# Substitutions in a minibinder against an archaeal VapC9 PIN-like domain-containing protein

Target sequence: MQEILVDACGWAALIEGRINLDHGMQSVVGPFQLILLDTVEAELVKLEEKNRSNLLLDLLRQKAQIMEAKEGHGKHTDDQLFVIAKEKDIPVLTIDKELKKRLHHAGCSVIEVLGGKRLRLIE

Starting binder sequence: SFSEEEREEIEEIFRFYGQVIRDYLLLIRRARRRGASERELRRLERALQNIMRQFREEIAEVIERHYLQ

Structure prediction before any mutation:
């Protein structure tokens, strides 16, 4: 079971692309378990309110294992995601170019939304 | 007449939202069985209504693009 950290922009891109989570993710990593940081969940709630769109957060909460961000991981979600991904050696679902660069340079995998239509694993 | 690309996009929208609506209906059913509050059930129903609105808007957008070309 491959654990996957969820970044807010990655989840939003997946939903906006109408990507089937189970089929799409299984095709790139096999059986998987989403990990949702409480700080990322908060960002998604704000993003849903700002854009007046449903990002399917009730389904995300049902499918994901919730994780609390630790004090030592920094204040920004990108830093928290980076530290946890490196500590656990697990990929991050994101389209944030700067976070992808940090993860790549640290030897961590990234799952991205390519062309707004499909998932791609970058190791 | 709709193009093959337009028909494929409409099918994609129906497939995606059809599955999402089904998943939300199951989520609401499970919440009722667990004794969720009326406030929580109303929140979930509103979320489902917003999903259905989003579905209709995405279909309308494809149709609108077709007739404006």
């Amino acid at each position: 079971m491959q654990e996957i950290l969820v970044d807010a922009c990655g989840w939003a891109a997946l939903i906006e692309g109408r990507i089937n989570l189970d089929h799409g993710m299984q095709s790139v990593v096999g059986p998987f378990q989403l990990i949702l940081l409480d700080t990322v969940e908060a960002e998604l709630v704000k993003l849903e309110e700002k854009n007046r769109s449903n990002l399917l957060l009730d389904l995300l909460r049902q499918k994901a294992q919730i994780m609390e961000a630790k004090e030592g991981h920094g204040k920004h979600t990108d830093d928290q995601l980076f530290v946890i991904a490196k500590e656990k050696d697990i990929p991050v679902l994101t389209i944030d170019k700067e976070l992808k660069k940090r993860l790549h340079h640290a030897g961590c995998s990234v799952i991205e939304v390519l062309g707004g239509k499909r998932l791609r694993l970058i190791e | 007449s709709f193009s093959e690309e337009e028909r494929e996009e409409i099918e994609e929208i129906f497939r995606f939202y059809g599955q999402v609506i089904r998943d939300y209906l199951l989520l609401i059913r499970r919440a009722r069985r667990r004794g969720a509050s009326e406030r929580e059930l109303r929140r979930l129903e509103r979320a489902l209504q917003n999903i259905m609105r989003q579905f209709r808007e995405e279909i309308a957008e494809v149709i609108e693009r077709h007739y404006l070309q």

The structures and binding outcomes described here are all predictions, with no experimental measurement behind them.

## Round 1: F16->W/D23->I

As a result of F16->W/D23->I, much predicted affinity was lost relative to the starting design, which remained the reference (the best design so far). On the binder's first helix, F16 had packed against target I15, R18 and L56, and D23 against target L59. The variant docked differently, with W16 on target E16 and I23 on target C9, A12 and L47. The larger ring or the lost charge may have unsettled the original fit.

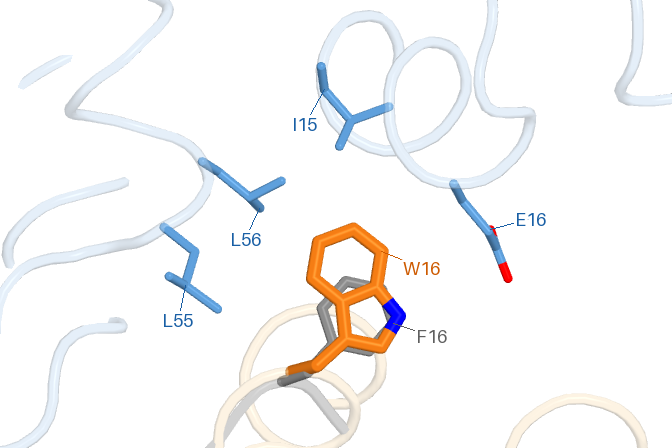
F16->W near target I15, E16, L55 and L56, with the old binder overlaid on the new pose (old side chain gray, new one orange, target residues blue). The close-ups each come from a single predicted structure, whose polar contacts are dashed; the text follows the consensus of the predictions, so the two can differ.

## Round 2: Y24->A/R30->K

Introduced into this binder, Y24->A/R30->K was a predicted setback for binding and was dropped. Binder Y24 had hydrogen-bonded to target D58 and packed against target D58 and L59, whereas alanine made no lasting contact. Binder L27 and R43 also lost their hold on target D58. Position 30 only grazed target Q62 either way, so removing the tyrosine was the likelier cause.

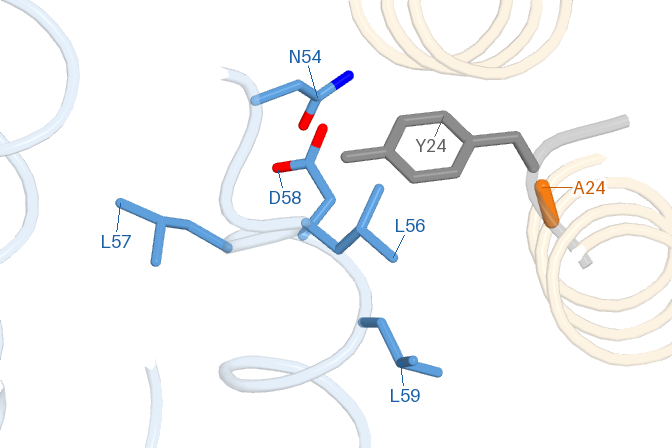
Y24->A with target N54, L56, L57, D58 and L59.

## Round 3: Q54->K/E58->Y

The Q54->K/E58->Y variant was predicted to bind less strongly and was not kept. On the second helix, binder Q54 had hydrogen-bonded to the backbone of target N54, and binder E58 had formed a salt bridge with target R18. Lysine found no steady partner, and uncharged tyrosine only brushed the arginine. A new salt bridge from binder D23 to target K63 apparently did not compensate.

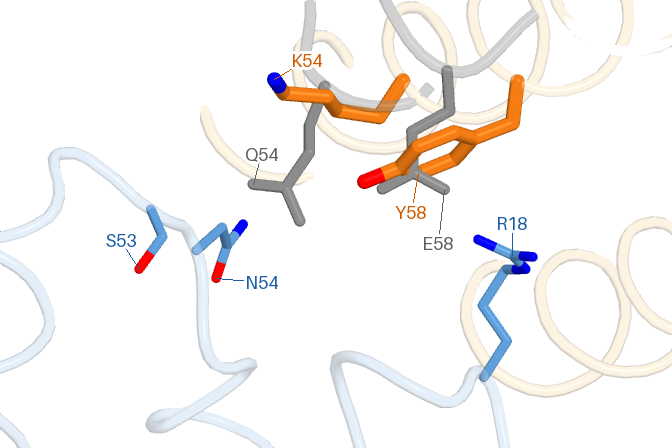
Q54->K/E58->Y with target R18, S53 and N54.

## Round 4: E12->Q/I13->E/V20->F/R30->H

With E12->Q/I13->E/V20->F/R30->H, computed binding came out far weaker than for the reference, which stayed in place. No reliable pose emerged. The substitutions removed the charge pairing binder E12 with target R18 and K117, put an acid where I13 had packed on target R18, and enlarged the side chain facing target L56. Any of these could have mattered.

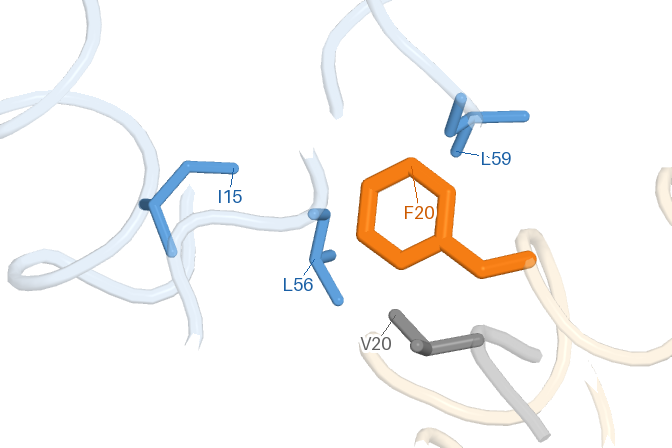
V20->F with target I15, L56 and L59.

## Round 5: A47->N

As modelled, A47->N left the binder holding the target more tightly, and this variant became the reference. Alanine, on the second helix, had offered only a backbone hydrogen bond to target N54. Asparagine instead hydrogen-bonded to target D58, joining binder Y24 and R43 around that carboxylate. Because the substitution came alone, the gain belonged to it, plausibly through a short amide well placed to donate to the acid.

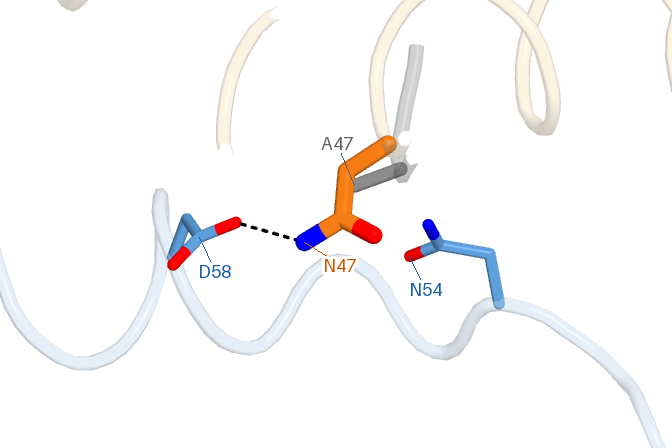
A47->N with target N54 and D58.

## Round 6: I13->E/V20->Y/R43->K/Q54->Y

As a result of I13->E/V20->Y/R43->K/Q54->Y, predicted affinity fell sharply, and the set was discarded. The variant could not be placed on the target with confidence. The replaced residues had contacted target R18, L56, D58 and N54, respectively. As in round 4, an acid at binder position 13 accompanied an aromatic at 20, so both were suspects.

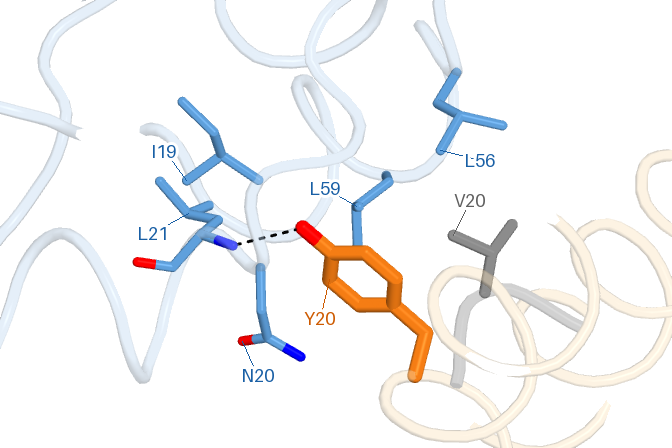
V20->Y with target I19, N20, L21, L56 and L59.

## Round 7: R15->S/Y17->F/I51->T/E58->D

Introduced together, R15->S/Y17->F/I51->T/E58->D improved modelled binding and gave the next reference. Binder R15 and Y17 had made no steady contact, but S15 hydrogen-bonded to target N20 and F17 packed against target R18. Binder Q19 also gained packing on target N20 and hydrogen bonds to the backbone of target L21 and D22.

Binder D58 preserved the salt bridge to target R18, while binder E9 and E12 lost theirs to that residue. T51 only skimmed target N54 and L56, where isoleucine had packed. The closer fit around target N20 may have outweighed these losses, though no substitution could be credited individually.

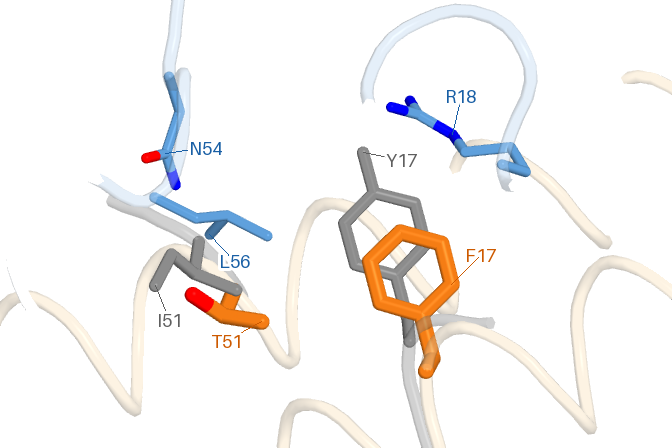
I51->T and Y17->F with target R18, N54 and L56.

## Round 8: F16->W/Y24->I/L27->T/N47->Q

The F16->W/Y24->I/L27->T/N47->Q variant was expected to bind far less strongly and was set aside. The pose changed, and none of the new side chains held a contact. Binder F16 had covered target I15, R18, I19 and L56, while Y24, L27 and N47 had all met target D58. Disturbing both patches at once likely left too little to anchor the helices.

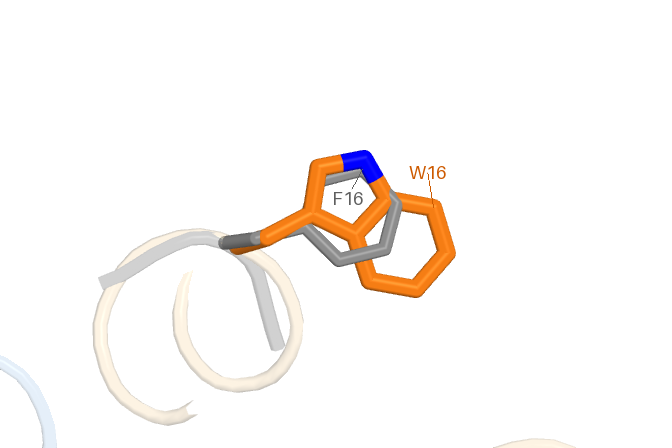
F16->W, with the old binder overlaid on the new pose and no target residue near enough to draw.

## Round 9: L26->E

With L26->E, predicted binding came out about equal to that of the reference, which was retained. Neither leucine nor glutamate at this first-helix position engaged the target steadily, which probably explained why a new charge mattered so little.

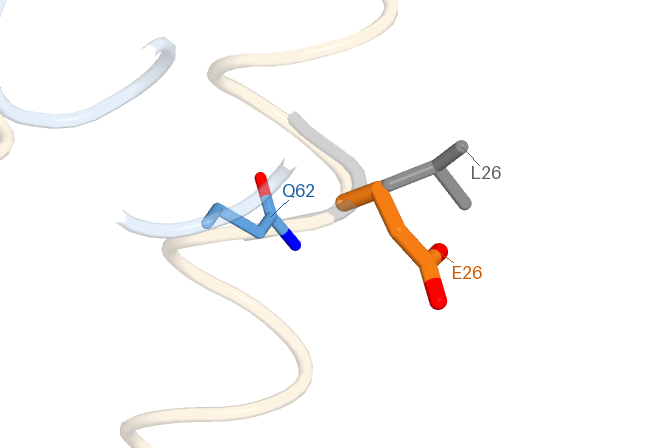
L26->E with target Q62.

## Round 10: F17->D/V20->K/R30->Q/N47->M

In the prediction, F17->D/V20->K/R30->Q/N47->M left the binder attached far less tightly, and the reference stood. The binder moved, and all the substituted positions were out of steady contact. Charges had replaced the nonpolar groups lying on target R18 (binder F17) and on target L56 and L59 (binder V20). Lysine would suit those leucines poorly, and methionine could not reproduce the hydrogen bond from binder N47 to target D58.

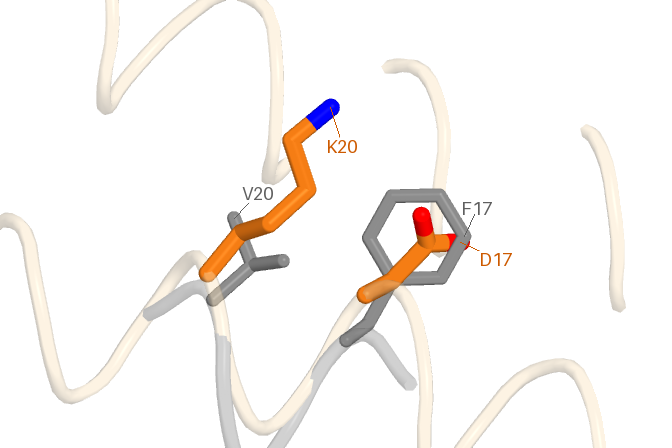
V20->K and F17->D, with the old binder overlaid on the new pose and no target residue within drawing range.

## Round 11: V20->A/A31->S

As a result of V20->A/A31->S, predicted affinity was gained, and both substitutions were carried forward. Binder V20 had packed on target L56 and L59, which alanine touched only lightly, and position 31 had no steady contact before or after. Binder Q19 lost its hydrogen bond to target L21, and binder R43 came near the like-charged target R61. The contacts thus did not explain the gain, although a smaller residue at 20 may have let the helix sit more comfortably.

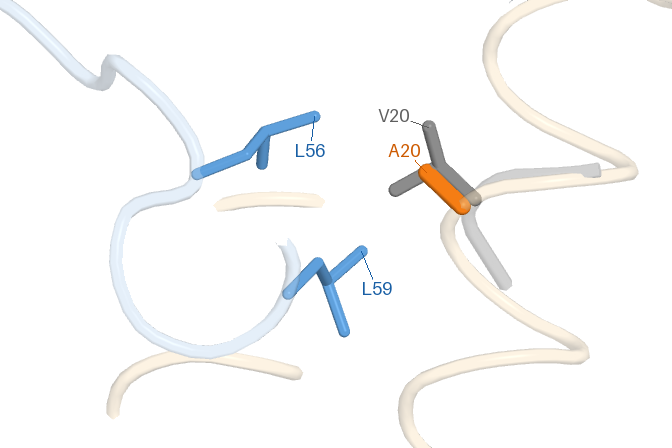
V20->A with target L56 and L59.

## Round 12: F16->Q/Q19->D/N47->I/Q54->E

Introduced into the new reference, F16->Q/Q19->D/N47->I/Q54->E was a setback for computed binding and was not adopted. In an altered pose, binder positions 16, 47 and 54 had no stable partners. Binder Q19 had hydrogen-bonded to target N20 and packed on target N20 and D22, whereas D19 lay near target E16, an acid likely to repel it. Losing the F16 ring and the N47 amide may also have contributed.

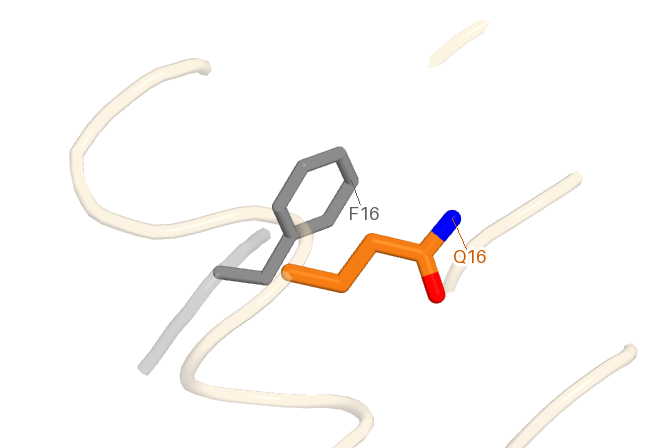
F16->Q, with the old binder overlaid on the new pose and no target residue close enough to show.

## Round 13: E12->D/A20->L/L27->M/N50->D

The E12->D/A20->L/L27->M/N50->D variant was predicted to bind much less strongly and was rejected. Binder D12 lost the salt bridge to target K117, and D50 lost a faint contact with target N54. Binder L20 packed on target L56, while M27 kept target Q62 but traded target D58 for L59. Although unchanged, binder Y24 lost its hydrogen bond and packing at target D58 and L59, suggesting that the new side chains on either side had crowded it out.

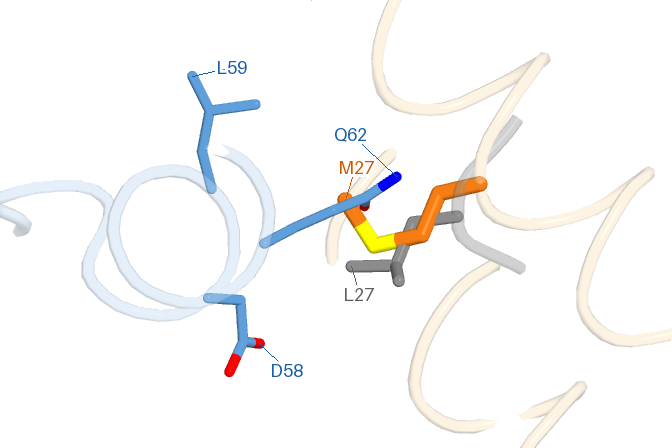
L27->M with target D58, L59 and Q62.

## Round 14: A20->M/Y24->R/R30->E/L44->Q

With A20->M/Y24->R/R30->E/L44->Q, modelled binding came out far below the reference, which was kept. The binder docked another way, with none of these positions in lasting contact. Arginine might seem a natural partner for target D58, but binder Y24 and L44 had both packed against that residue. Losing this packing, or adding bulk at 20, may have cost the pose.

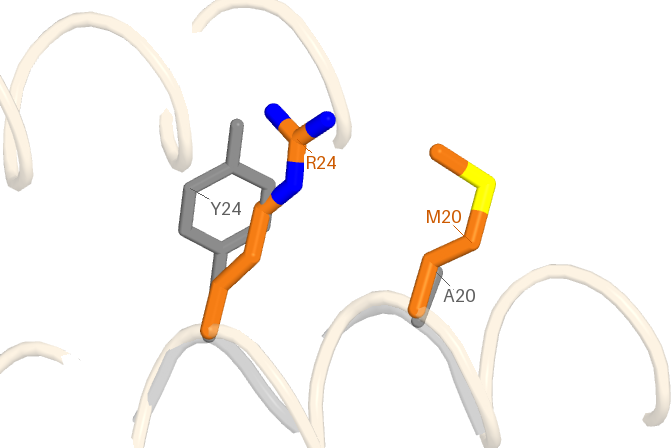
Y24->R and A20->M, with the old binder overlaid on the new pose and no target residue near enough to draw.

## Round 15: E12->N

As computed, E12->N left the binder holding on about as tightly, so the reference did not change. The salt bridge from binder E12 to target K117 gave way to a glancing contact with target R18. That ion pair therefore looked dispensable, and its loss was unlikely to be the main problem in round 13.

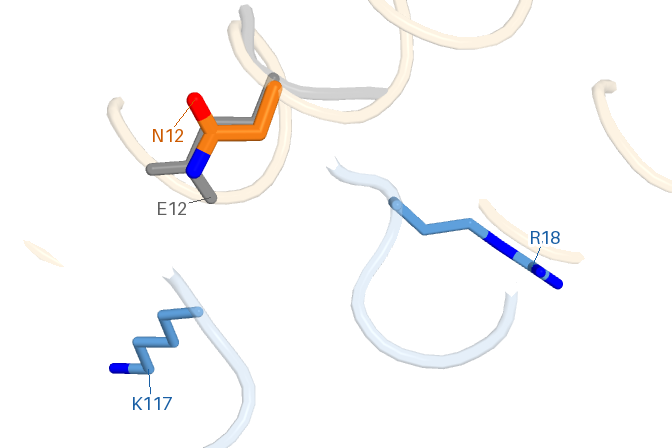
E12->N with target R18 and K117.

## Round 16: F17->L/Q19->I/R30->L/N47->F

As a result of F17->L/Q19->I/R30->L/N47->F, predicted affinity dropped steeply, and the variant was abandoned. It had no trustworthy pose. Nonpolar side chains could not replace the hydrogen bonds from binder Q19 to target N20 or from binder N47 to target D58, and the F17 ring on target R18 was gone too. Added hydrophobicity seemed a poor match for these polar partners.

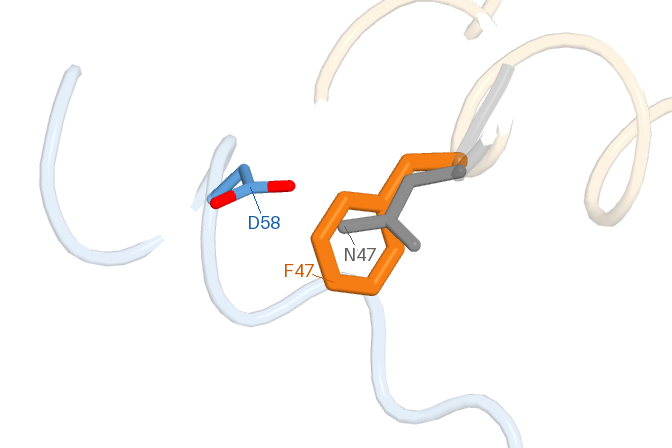
N47->F with target D58, the variant overlaid on the earlier design's pose.

## Round 17: F16->Q/Y24->F

Introduced as a pair, F16->Q/Y24->F was a major predicted setback and was not retained. The pose shifted, and neither new residue made steady contact. Glutamine removed the binder's ring from target I15, R18, I19 and L56, while phenylalanine at 24 lacked the hydroxyl that had bonded to target D58. Either loss might have been enough.

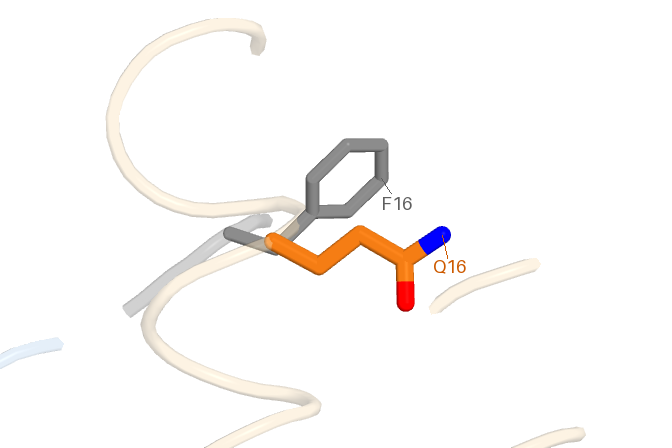
F16->Q, with the old binder overlaid on the new pose and no target residue within drawing range.

## Round 18: R43->N/N47->D

The R43->N/N47->D variant was expected to bind far more weakly, leaving the reference in place. Both positions lost contact as the binder changed pose. Binder R43 had formed a salt bridge with target D58, and N47 had hydrogen-bonded to it. Removing the positive charge and bringing in an acid likely turned attraction into repulsion, outweighing any relief near target R61.

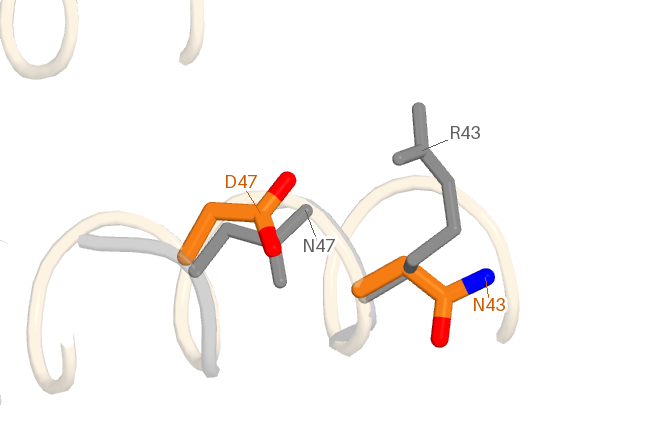
R43->N/N47->D, with the old binder overlaid on the new pose and no target residue close enough to show.

## Round 19: G18->N/R34->E/Q49->R/L68->A

With G18->N/R34->E/Q49->R/L68->A, computed binding came out about level with the reference, and the set was not taken up. These positions, spread over both binder helices, had no steady target contact before or after, which fitted their tolerance of changes in size and charge.

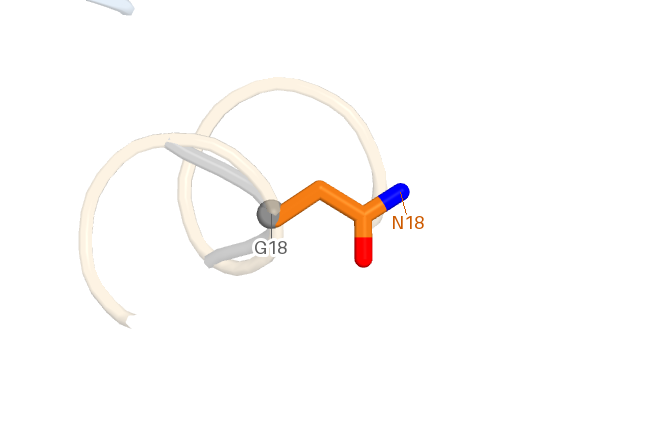
G18->N, with no target residue near enough to draw.

## The resulting design: R15->S/Y17->F/V20->A/A31->S/A47->N/I51->T/E58->D

The best design was the reference from round 11, which also carried the substitutions of rounds 5 and 7. It was predicted to bind far better than the starting design, and its interface was modelled with confidence.

Final binder sequence: SFSEEEREEIEEIFSFFGQAIRDYLLLIRRSRRRGASERELRRLERNLQNTMRQFREDIAEVIERHYLQ

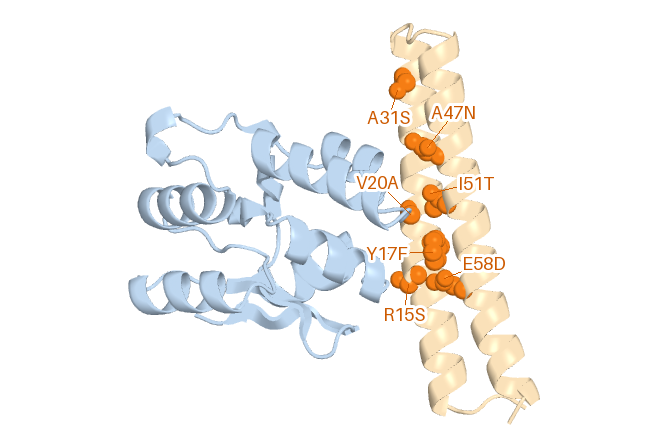
The final complex, with the target in pale blue, the binder in pale orange and side chains that differ from the start as orange spheres.

## What the target wants from a binder

The predictions favored surrounding target D58 with hydrogen-bond donors, a positive charge and close packing. Binder Y24, N47 and R43 supplied the polar contacts, with L27 and L44 packed alongside. The asparagine at 47 was the only gain traced to a single substitution. Nearby, binder D23 paired with target K63, and T51 hydrogen-bonded to target N54 and rested on target L56.

They also favored phenylalanine at binder position 16, across target I15, R18, I19 and L56, and a small side chain at 20, facing target L56 and L59. Target R18 was met by a ring at binder 17 and an acid at binder 58, and target N20 by the neutral polar S15 and Q19. Binder positions 12, 18, 26, 34, 49 and 68 tolerated the changes made without other interface edits.

The changes to avoid were replacing binder F16 or Y24, going larger than valine at 20, and putting an acid or a nonpolar group in place of N47. Each came with weaker predicted binding, but always alongside other substitutions, so their individual costs remained inferences.